Biochemist: How does an antibody grip a surface where acidic side chains and polar loops sit beside hydrophobic patches? Burying polar groups costs them their water, and this site on a Bacillales branched-chain amino acid aminotransferase has plenty.

The target sequence: MKFHLLGEKTKVEIDVLAREYPNSSDYWDGNWVISNVKVEIPGYYVDFNASLRTDDIRDFVNDLKSMNRYLTGKAILKNLESFIHFEGEMDKLGHIDWSGETCYPAGSGAVLTFEFVSNQSYLEDLIKELEDITYVYPVIGES

The starting Fv: VH: QVQLVQSGAEVKKPGSSVKVSCKASGGSFTQNQIHWVRQAPGQGLEWIGRIFPELDYINYNQKFKGRATITADKSTSTAYMELSSLRSEDTAVYYCARVYIEGNELYNYWGQGTLVTVSS VL: QIQLTQSPSSLSASVGDRVTITCSASSSKGKLYWYQQKPGKAPKAWIYYASRLASGVPSRFSGSGSGTDYTLTISSLQPEDFATYYCQQKDYFLSTFGGGTKVEIK

Predicted complex (target, then binder):
Amino acid sequence: MKFHLLGEKTKVEIDVLAREYPNSSDYWDGNWVISNVKVEIPGYYVDFNASLRTDDIRDFVNDLKSMNRYLTGKAILKNLESFIHFEGEMDKLGHIDWSGETCYPAGSGAVLTFEFVSNQSYLEDLIKELEDITYVYPVIGES
Amino acid sequence: QVQLVQSGAEVKKPGSSVKVSCKASGGSFTQNQIHWVRQAPGQGLEWIGRIFPELDYINYNQKFKGRATITADKSTSTAYMELSSLRSEDTAVYYCARVYIEGNELYNYWGQGTLVTVSS
Amino acid sequence: QIQLTQSPSSLSASVGDRVTITCSASSSKGKLYWYQQKPGKAPKAWIYYASRLASGVPSRFSGSGSGTDYTLTISSLQPEDFATYYCQQKDYFLSTFGGGTKVEIK
């Protein structure tokens, strides 16, 4: 199941593929999701698999919903091993200033940093994609 | 129930390669996460890497990057670990281990081990 | 990458002694496991999530700790407890073992 961060010359696609431990009821182990990360920017292409967490995705969705409701604020998607770090902040004009970082292999590999701008109309599509993902991949258990 | 059967012991020359097999039986395919761990004589345990066979998702200990290759054949439920450019310090017992979680229980099943001896 | 420092590397103890083994992690990310290994055998999962005993592990074993500092304790050492004990920290797929603690009969 996919979601996208989109700008004029930038496409980030994250494809959530499976749980690491699909039969777990434990918060720590049950919430790892195997995902594919693709980034397209001028002159660069990224394609790797990463282990992300459903709770990080949930928190990102909640940040985005608050941003869309109040027309201000910041949303962050990052993971413990620093495969990815995406941060968006809404300005007073309704634009979202994104900064992105990917590292592969995590912690020791090549780092790609980039920036792009999107607007509020892309935010609604992103929230819908993430809501569909959180419906299929809900947070399991209690922290 | 869940069983892991590894290939037999091998004696190798320095600079060669070894490929250890690990045939899994029992359990569902979604529970078939296979880890590779080695233990040199008189030494501790060392994690080599793992595979999630459903997605062919493979991860390595950085120490073994470029020398270890982990694969799986889903049709035979068999995982493989190949180690290239062998040195005397690669002499060890190599284990495969199946790791899965059911509810709140961790299950961790080990193969019998495969002794690989690298001698000049 | 996670670094695990296990202490002591070996100890000698008598039946009935209280034994404490420590494990320090360079990161608080991940979960801590303990394994028991006897000579010529594959390791066995012993304690998971720092404090949860695996099935069949005697109640004289306990685990504690959080963050970066963990202990395995044997309240009254028995003859069958002479083995090497390893800590492991696992962060999703990445795994690191400690150097081990060999518990020997005195």

Structural biologist: The structures and outcomes here are all predictions, with none tested experimentally. Numbering runs sequentially along each chain, not by an antibody scheme. Binder residues carry VH or VL; unlabelled residues are the target's.

Biochemist: True or false: relative to the start, VL Gly30→Asp with VL Asp91→Glu would favor binding.

Structural biologist: False; they are predicted to disfavor it strongly. VL Gly30 originally grazes Trp28, and VL Asp91 sits near the like-charged Glu81. Adding one carboxylate and lengthening another may increase repulsion, but the mutant has no reliable placement to confirm that.

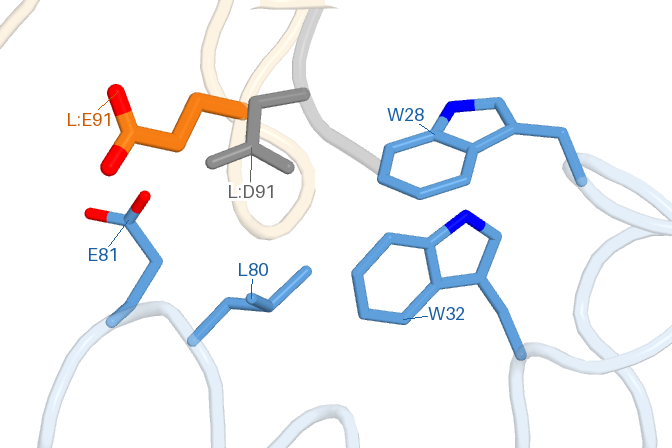
VL Asp91→Glu overlaid on the starting pose near Leu80 and Glu81, with the old side chain gray, the new orange and target residues blue. Each close-up shows one of several predicted models, with close polar atoms joined by dashes; only those that persist from model to model count as bonds in the text.

Biochemist: Predict the effect of VH Arg50→Leu and VL Tyr92→Phe on complex formation.

Structural biologist: It is predicted to be heavily disfavored. VH Arg50 forms a salt bridge with Glu20, which leucine cannot do. VL Tyr92 lies against Trp32, Ser51, Glu81 and Phe83, and phenylalanine lacks its hydroxyl. The new arrangement is uncertain, and either loss could matter.

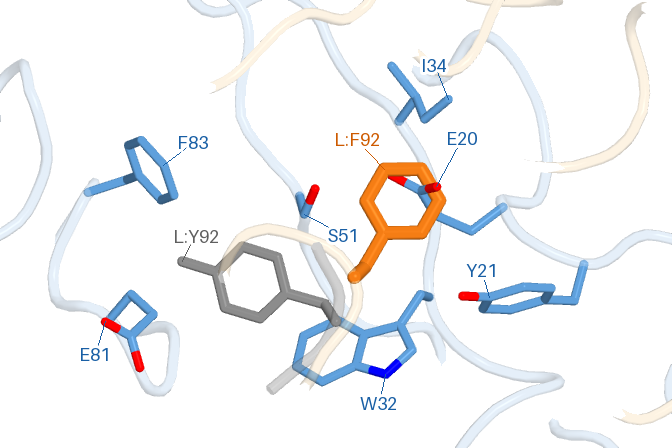
VL Tyr92→Phe overlaid on the starting pose among Trp32, Ser51, Glu81 and Phe83.

Biochemist: If built, would VH Gln33→Trp with VH Ile101→Tyr beat the running best at binding?

Structural biologist: Most likely, yes, by prediction. VH Gln33 hydrogen-bonds to Glu20 and Tyr21; tryptophan rests against both, reaches Ile34 and bonds to Glu20's backbone. In CDR-H3, VH Tyr101 keeps isoleucine's contacts with Tyr21, Ser24 and Asp29 and adds a hydrogen bond to Asp29. Both rings offer broad surface plus a donor, which plausibly suits this mixed site. This mutant becomes the running best.

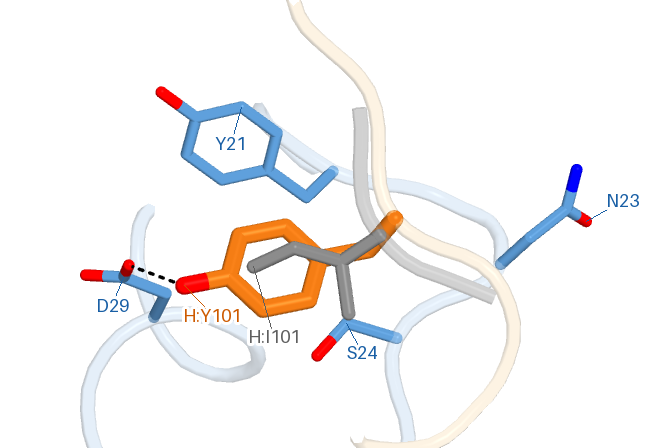
VH Ile101→Tyr beside Tyr21, Ser24 and Asp29.

Biochemist: True or false: VH Tyr57→Leu with VH Asn104→Asp would favor binding.

Structural biologist: False; predicted binding weakens. VH Tyr57, in CDR-H2, covers Leu17, Ile34, Ser35 and Asn49 and hydrogen-bonds to the backbones of Ser35 and Ala50. Leucine retains only Asn49. VH Asn104 bonds to Ser25 and Asp26's backbone, whereas aspartate manages just a backbone bond to Ser25 and brings negative charge to an acidic loop.

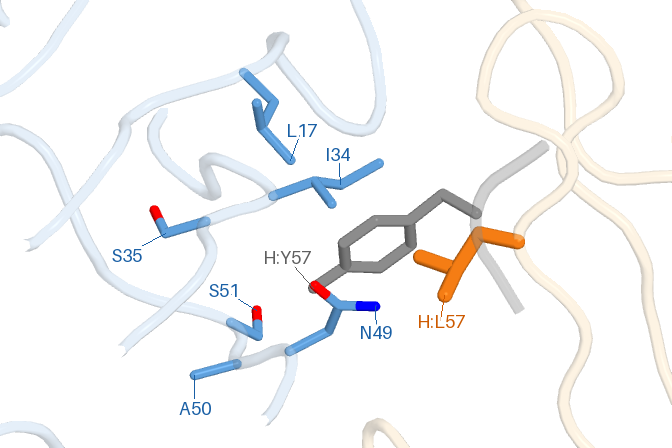
VH Tyr57→Leu near Leu17, Ile34, Ser35 and Asn49.

Biochemist: Predict the outcome of pairing VH Tyr57→Leu with VH Gly103→Asp.

Structural biologist: Complex formation is predicted to be strongly disfavored. Leucine again forfeits tyrosine's hydrogen bonds. VH Gly103 pairs backbone to backbone with Asn23 and Ser25, while aspartate merely brushes Asn23. Having no side chain probably lets glycine approach that loop closely.

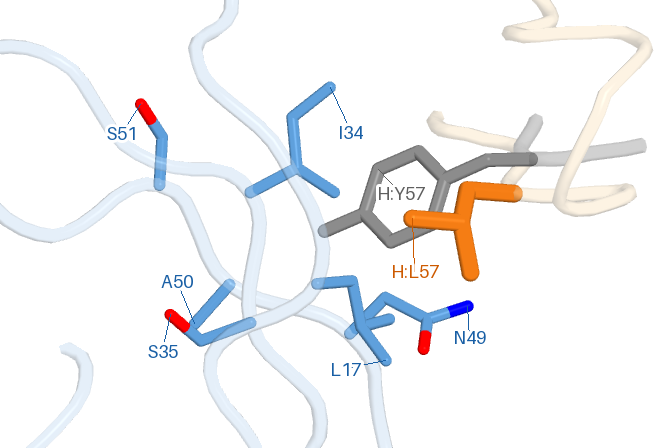
VH Tyr57→Leu with Ile34, Asn49 and Ala50.

Biochemist: Would a mutant carrying VH Tyr101→Asn and VH Gly103→Asp beat the running best?

Structural biologist: Probably not; it is expected to fall far short. No dependable complex emerges, so I can only infer the cause: asparagine lacks the ring spanning Tyr21, Ser24 and Asp29, and aspartate may again disrupt the backbone pairing.

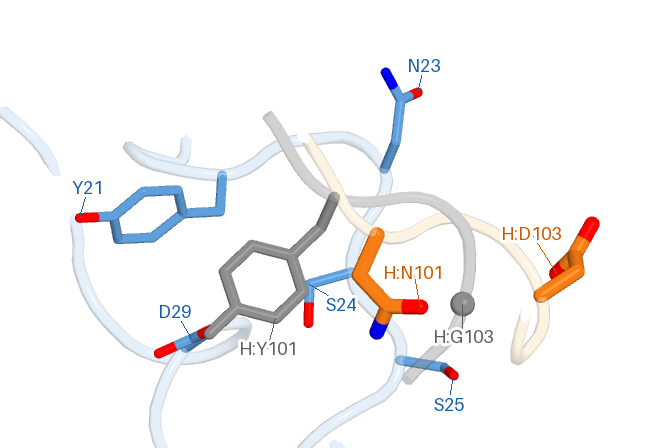
VH Tyr101→Asn and VH Gly103→Asp beside Tyr21, Asn23, Ser25 and Asp29.

Biochemist: True or false: VH Tyr57→Asn with VL Lys31→Phe would favor binding.

Structural biologist: False; predicted binding is far poorer. Asparagine gives up tyrosine's reach across the target's strands, and phenylalanine replaces a flexible cation lying against Trp28. The mutant's position is too uncertain to reveal new contacts.

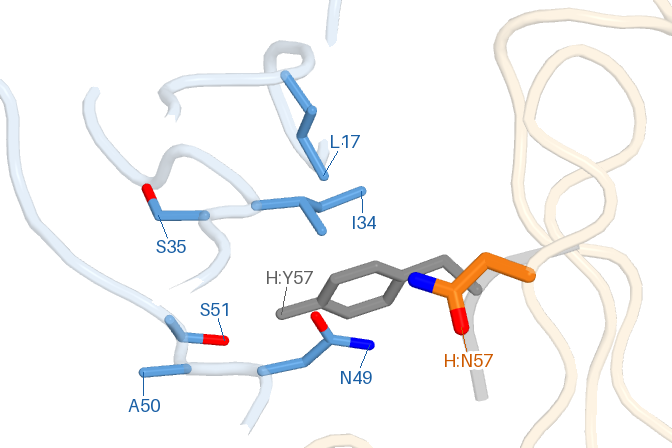
VH Tyr57→Asn near Leu17, Ile34 and Asn49.

Biochemist: Predict what VL Asp91→Lys and VL Phe93→Gln do to complex formation.

Structural biologist: It is predicted to be favored. In CDR-L3, VL Phe93 leans on Phe83; glutamine instead meets Ala50 and Ser51 and hydrogen-bonds to Ala50's backbone. VL Lys91, like the aspartate, only skims Glu81, so any benefit there may be relief of repulsion. Both swaps join the running best, their separate contributions unknown.

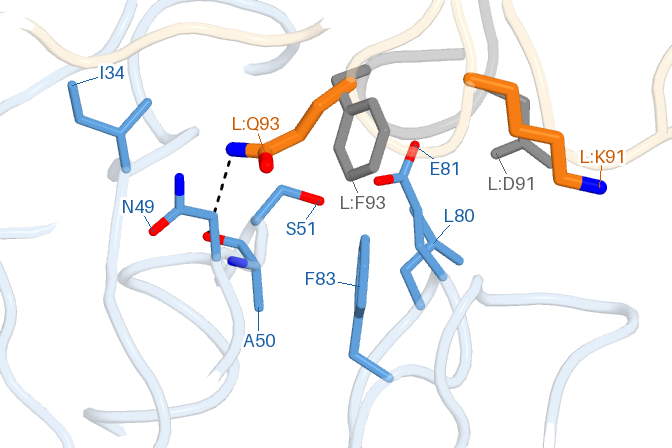
VL Phe93→Gln and VL Asp91→Lys with Ala50, Ser51, Glu81 and Phe83.

Biochemist: Assuming VH Tyr57→Asn with VL Lys90→Phe were built, would it bind better?

Structural biologist: Probably not; it is predicted to fall short. VH Asn57 trades tyrosine's broad packing and two bonds to backbone for a hydrogen bond to Asn49. VL Lys90 makes a salt bridge with Glu20 and a hydrogen bond to Tyr21, while phenylalanine finds no lasting partner.

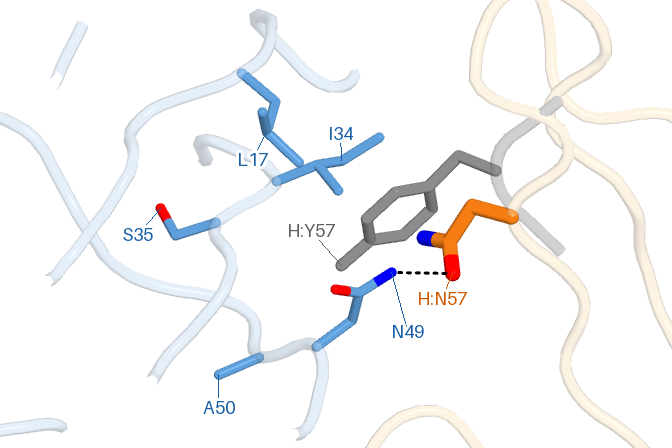
VH Tyr57→Asn beside Ser35, Asn49 and Ala50.

Biochemist: True or false: VH Ile58→Leu with VH Asn104→Tyr would favor binding.

Structural biologist: True, as modelled. VH Ile58 hardly reaches Asn49, whereas VH Leu58 bonds to it through its own backbone. VH Tyr104 exchanges asparagine's hydrogen bonds to Ser25 for packing against Ser25 and Asp26, suggesting that covering a polar loop can compensate for lost bonds. Both swaps carry forward.

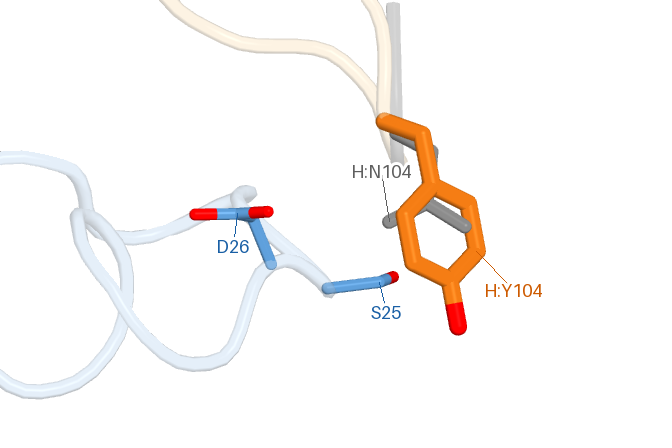
VH Asn104→Tyr beside Ser25 and Asp26.

Biochemist: Predict the outcome of VL Tyr49→Trp with VL Tyr92→Ile.

Structural biologist: Complex formation is predicted to suffer greatly. VL Tyr49 hydrogen-bonds to Asp26 and Asp29; tryptophan simply rests on Asp26, presumably unable to put a donor where the hydroxyl sits. VL Ile92 keeps the backbone bond to Glu81, but packing shifts from Glu81, Ala106 and Gly107 to Glu20, Trp32 and Ser51. Neighboring VL Gln93 also loses its bond to Ala50.

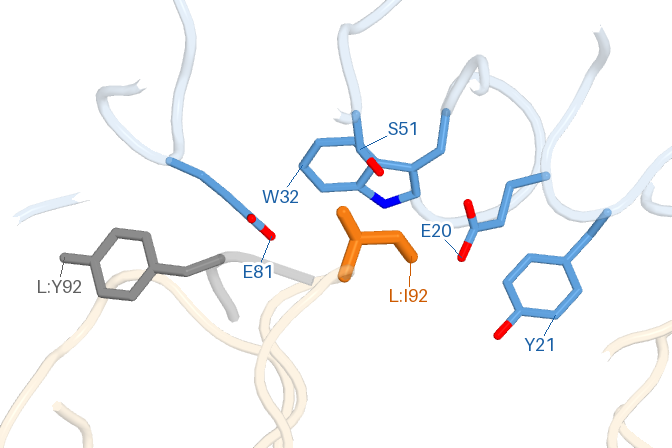
VL Tyr92→Ile near Glu20, Trp32, Ser51 and Glu81, with the earlier binder overlaid on the new pose.

Biochemist: Built on the current running best, would VH Tyr57→Leu with VH Gly103→Asp beat it?

Structural biologist: Probably not; predicted binding again falls far short, now without a trustworthy placement. The intervening gains apparently cannot replace this tyrosine and glycine's hold on the target's backbone.

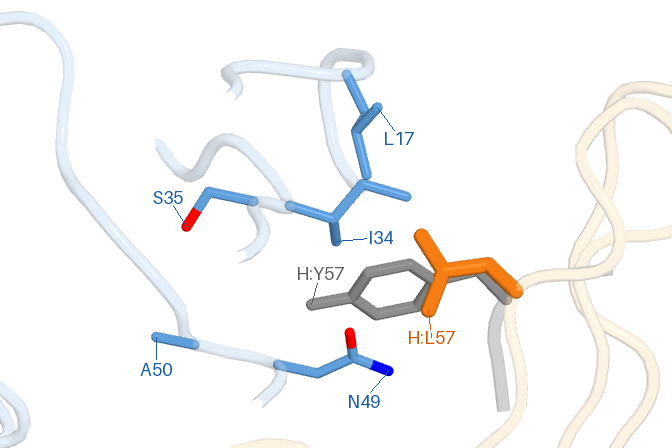
VH Tyr57→Leu overlaid on the earlier pose near Ile34, Ser35 and Ala50.

Biochemist: True or false: VH Arg50→Asn with VL Gln93→Thr would favor binding.

Structural biologist: False; they are predicted to disfavor it sharply. Neutral asparagine loses the Glu20 salt bridge. Threonine, shorter than glutamine, loses the bond to Ala50's backbone and only grazes Asn49, Ser51 and Phe83. Polarity seems insufficient without suitable charge or reach.

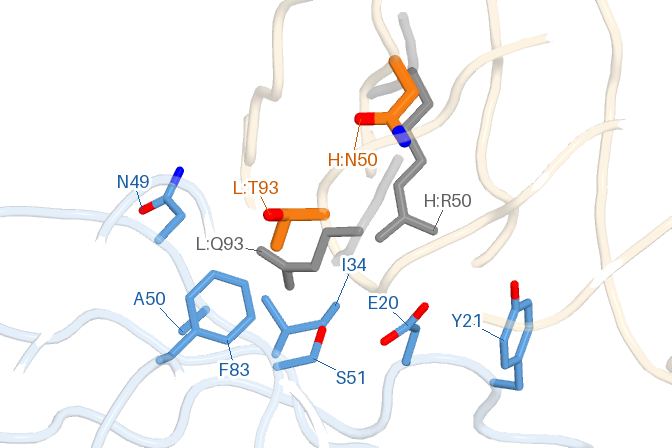
VL Gln93→Thr and VH Arg50→Asn with Glu20, Ala50 and Ser51.

Biochemist: Predict the effect of VH Leu58→Ile and VL Arg52→Pro.

Structural biologist: They are predicted to leave complex formation about the same, so the running best stands. VL Arg52 scarcely meets Asp26, and proline makes no stable contact. VH Ile58 keeps the backbone bond to Asn49, which therefore doesn't require leucine. That hints that VH Tyr104 drives the earlier gain, though no mutant isolates it.

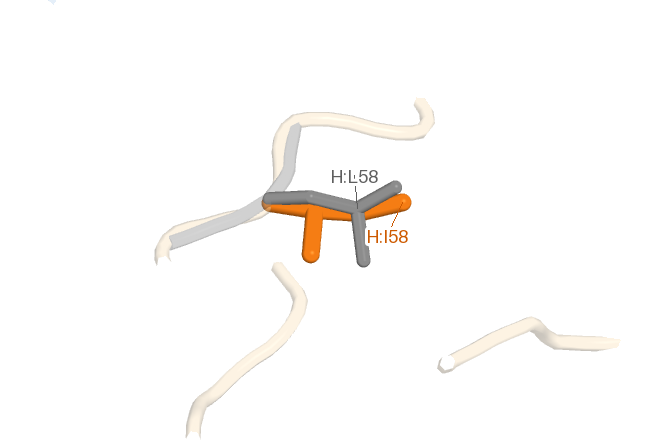
VH Leu58→Ile, with no target residue close enough to draw.

Biochemist: Which design ranks highest overall?

Structural biologist: The one combining VH Trp33, VH Leu58, VH Tyr101, VH Tyr104, VL Lys91 and VL Gln93. Its interface is confidently modelled, and its predicted binding is far better than the start's.

Its sequence: VH: QVQLVQSGAEVKKPGSSVKVSCKASGGSFTQNWIHWVRQAPGQGLEWIGRIFPELDYLNYNQKFKGRATITADKSTSTAYMELSSLRSEDTAVYYCARVYYEGYELYNYWGQGTLVTVSS VL: QIQLTQSPSSLSASVGDRVTITCSASSSKGKLYWYQQKPGKAPKAWIYYASRLASGVPSRFSGSGSGTDYTLTISSLQPEDFATYYCQQKKYQLSTFGGGTKVEIK

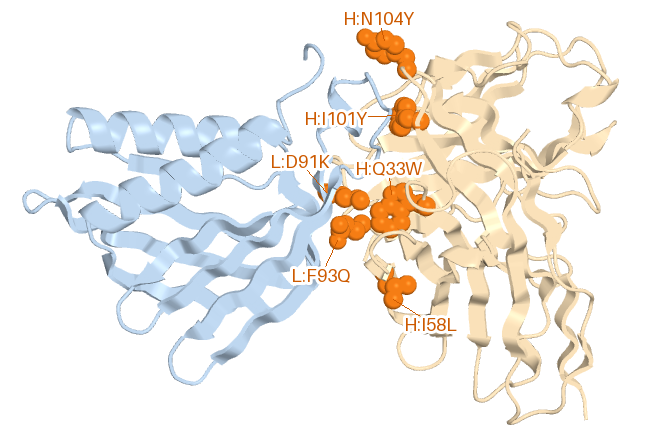
The final complex, with the target pale blue, the binder pale orange and side chains differing from the start as orange spheres.

Biochemist: So what does this target want from a binder?

Structural biologist: The predictions favor aromatics that can also donate hydrogen bonds: VH Trp33 at Glu20 and Tyr21, VH Tyr57 across the strands, and VH Tyr101 and VL Tyr49 at Asp29. They favor tiny VH Gly103 for backbone pairing, VH Tyr104 over Ser25 and Asp26, VL Tyr92 beside Glu81, and a long amide, VL Gln93, reaching Ala50. Positive charge is preferred near Glu20 and Tyr21, from VH Arg50 and VL Lys90, while VH position 58 and VL position 52 appear more tolerant.

Because the swaps come in pairs, these individual preferences are inferences. Together they argue against adding carboxylates near the acidic loops, shrinking the contacting tyrosines, giving that glycine a bulky side chain, or removing Glu20's positive partners.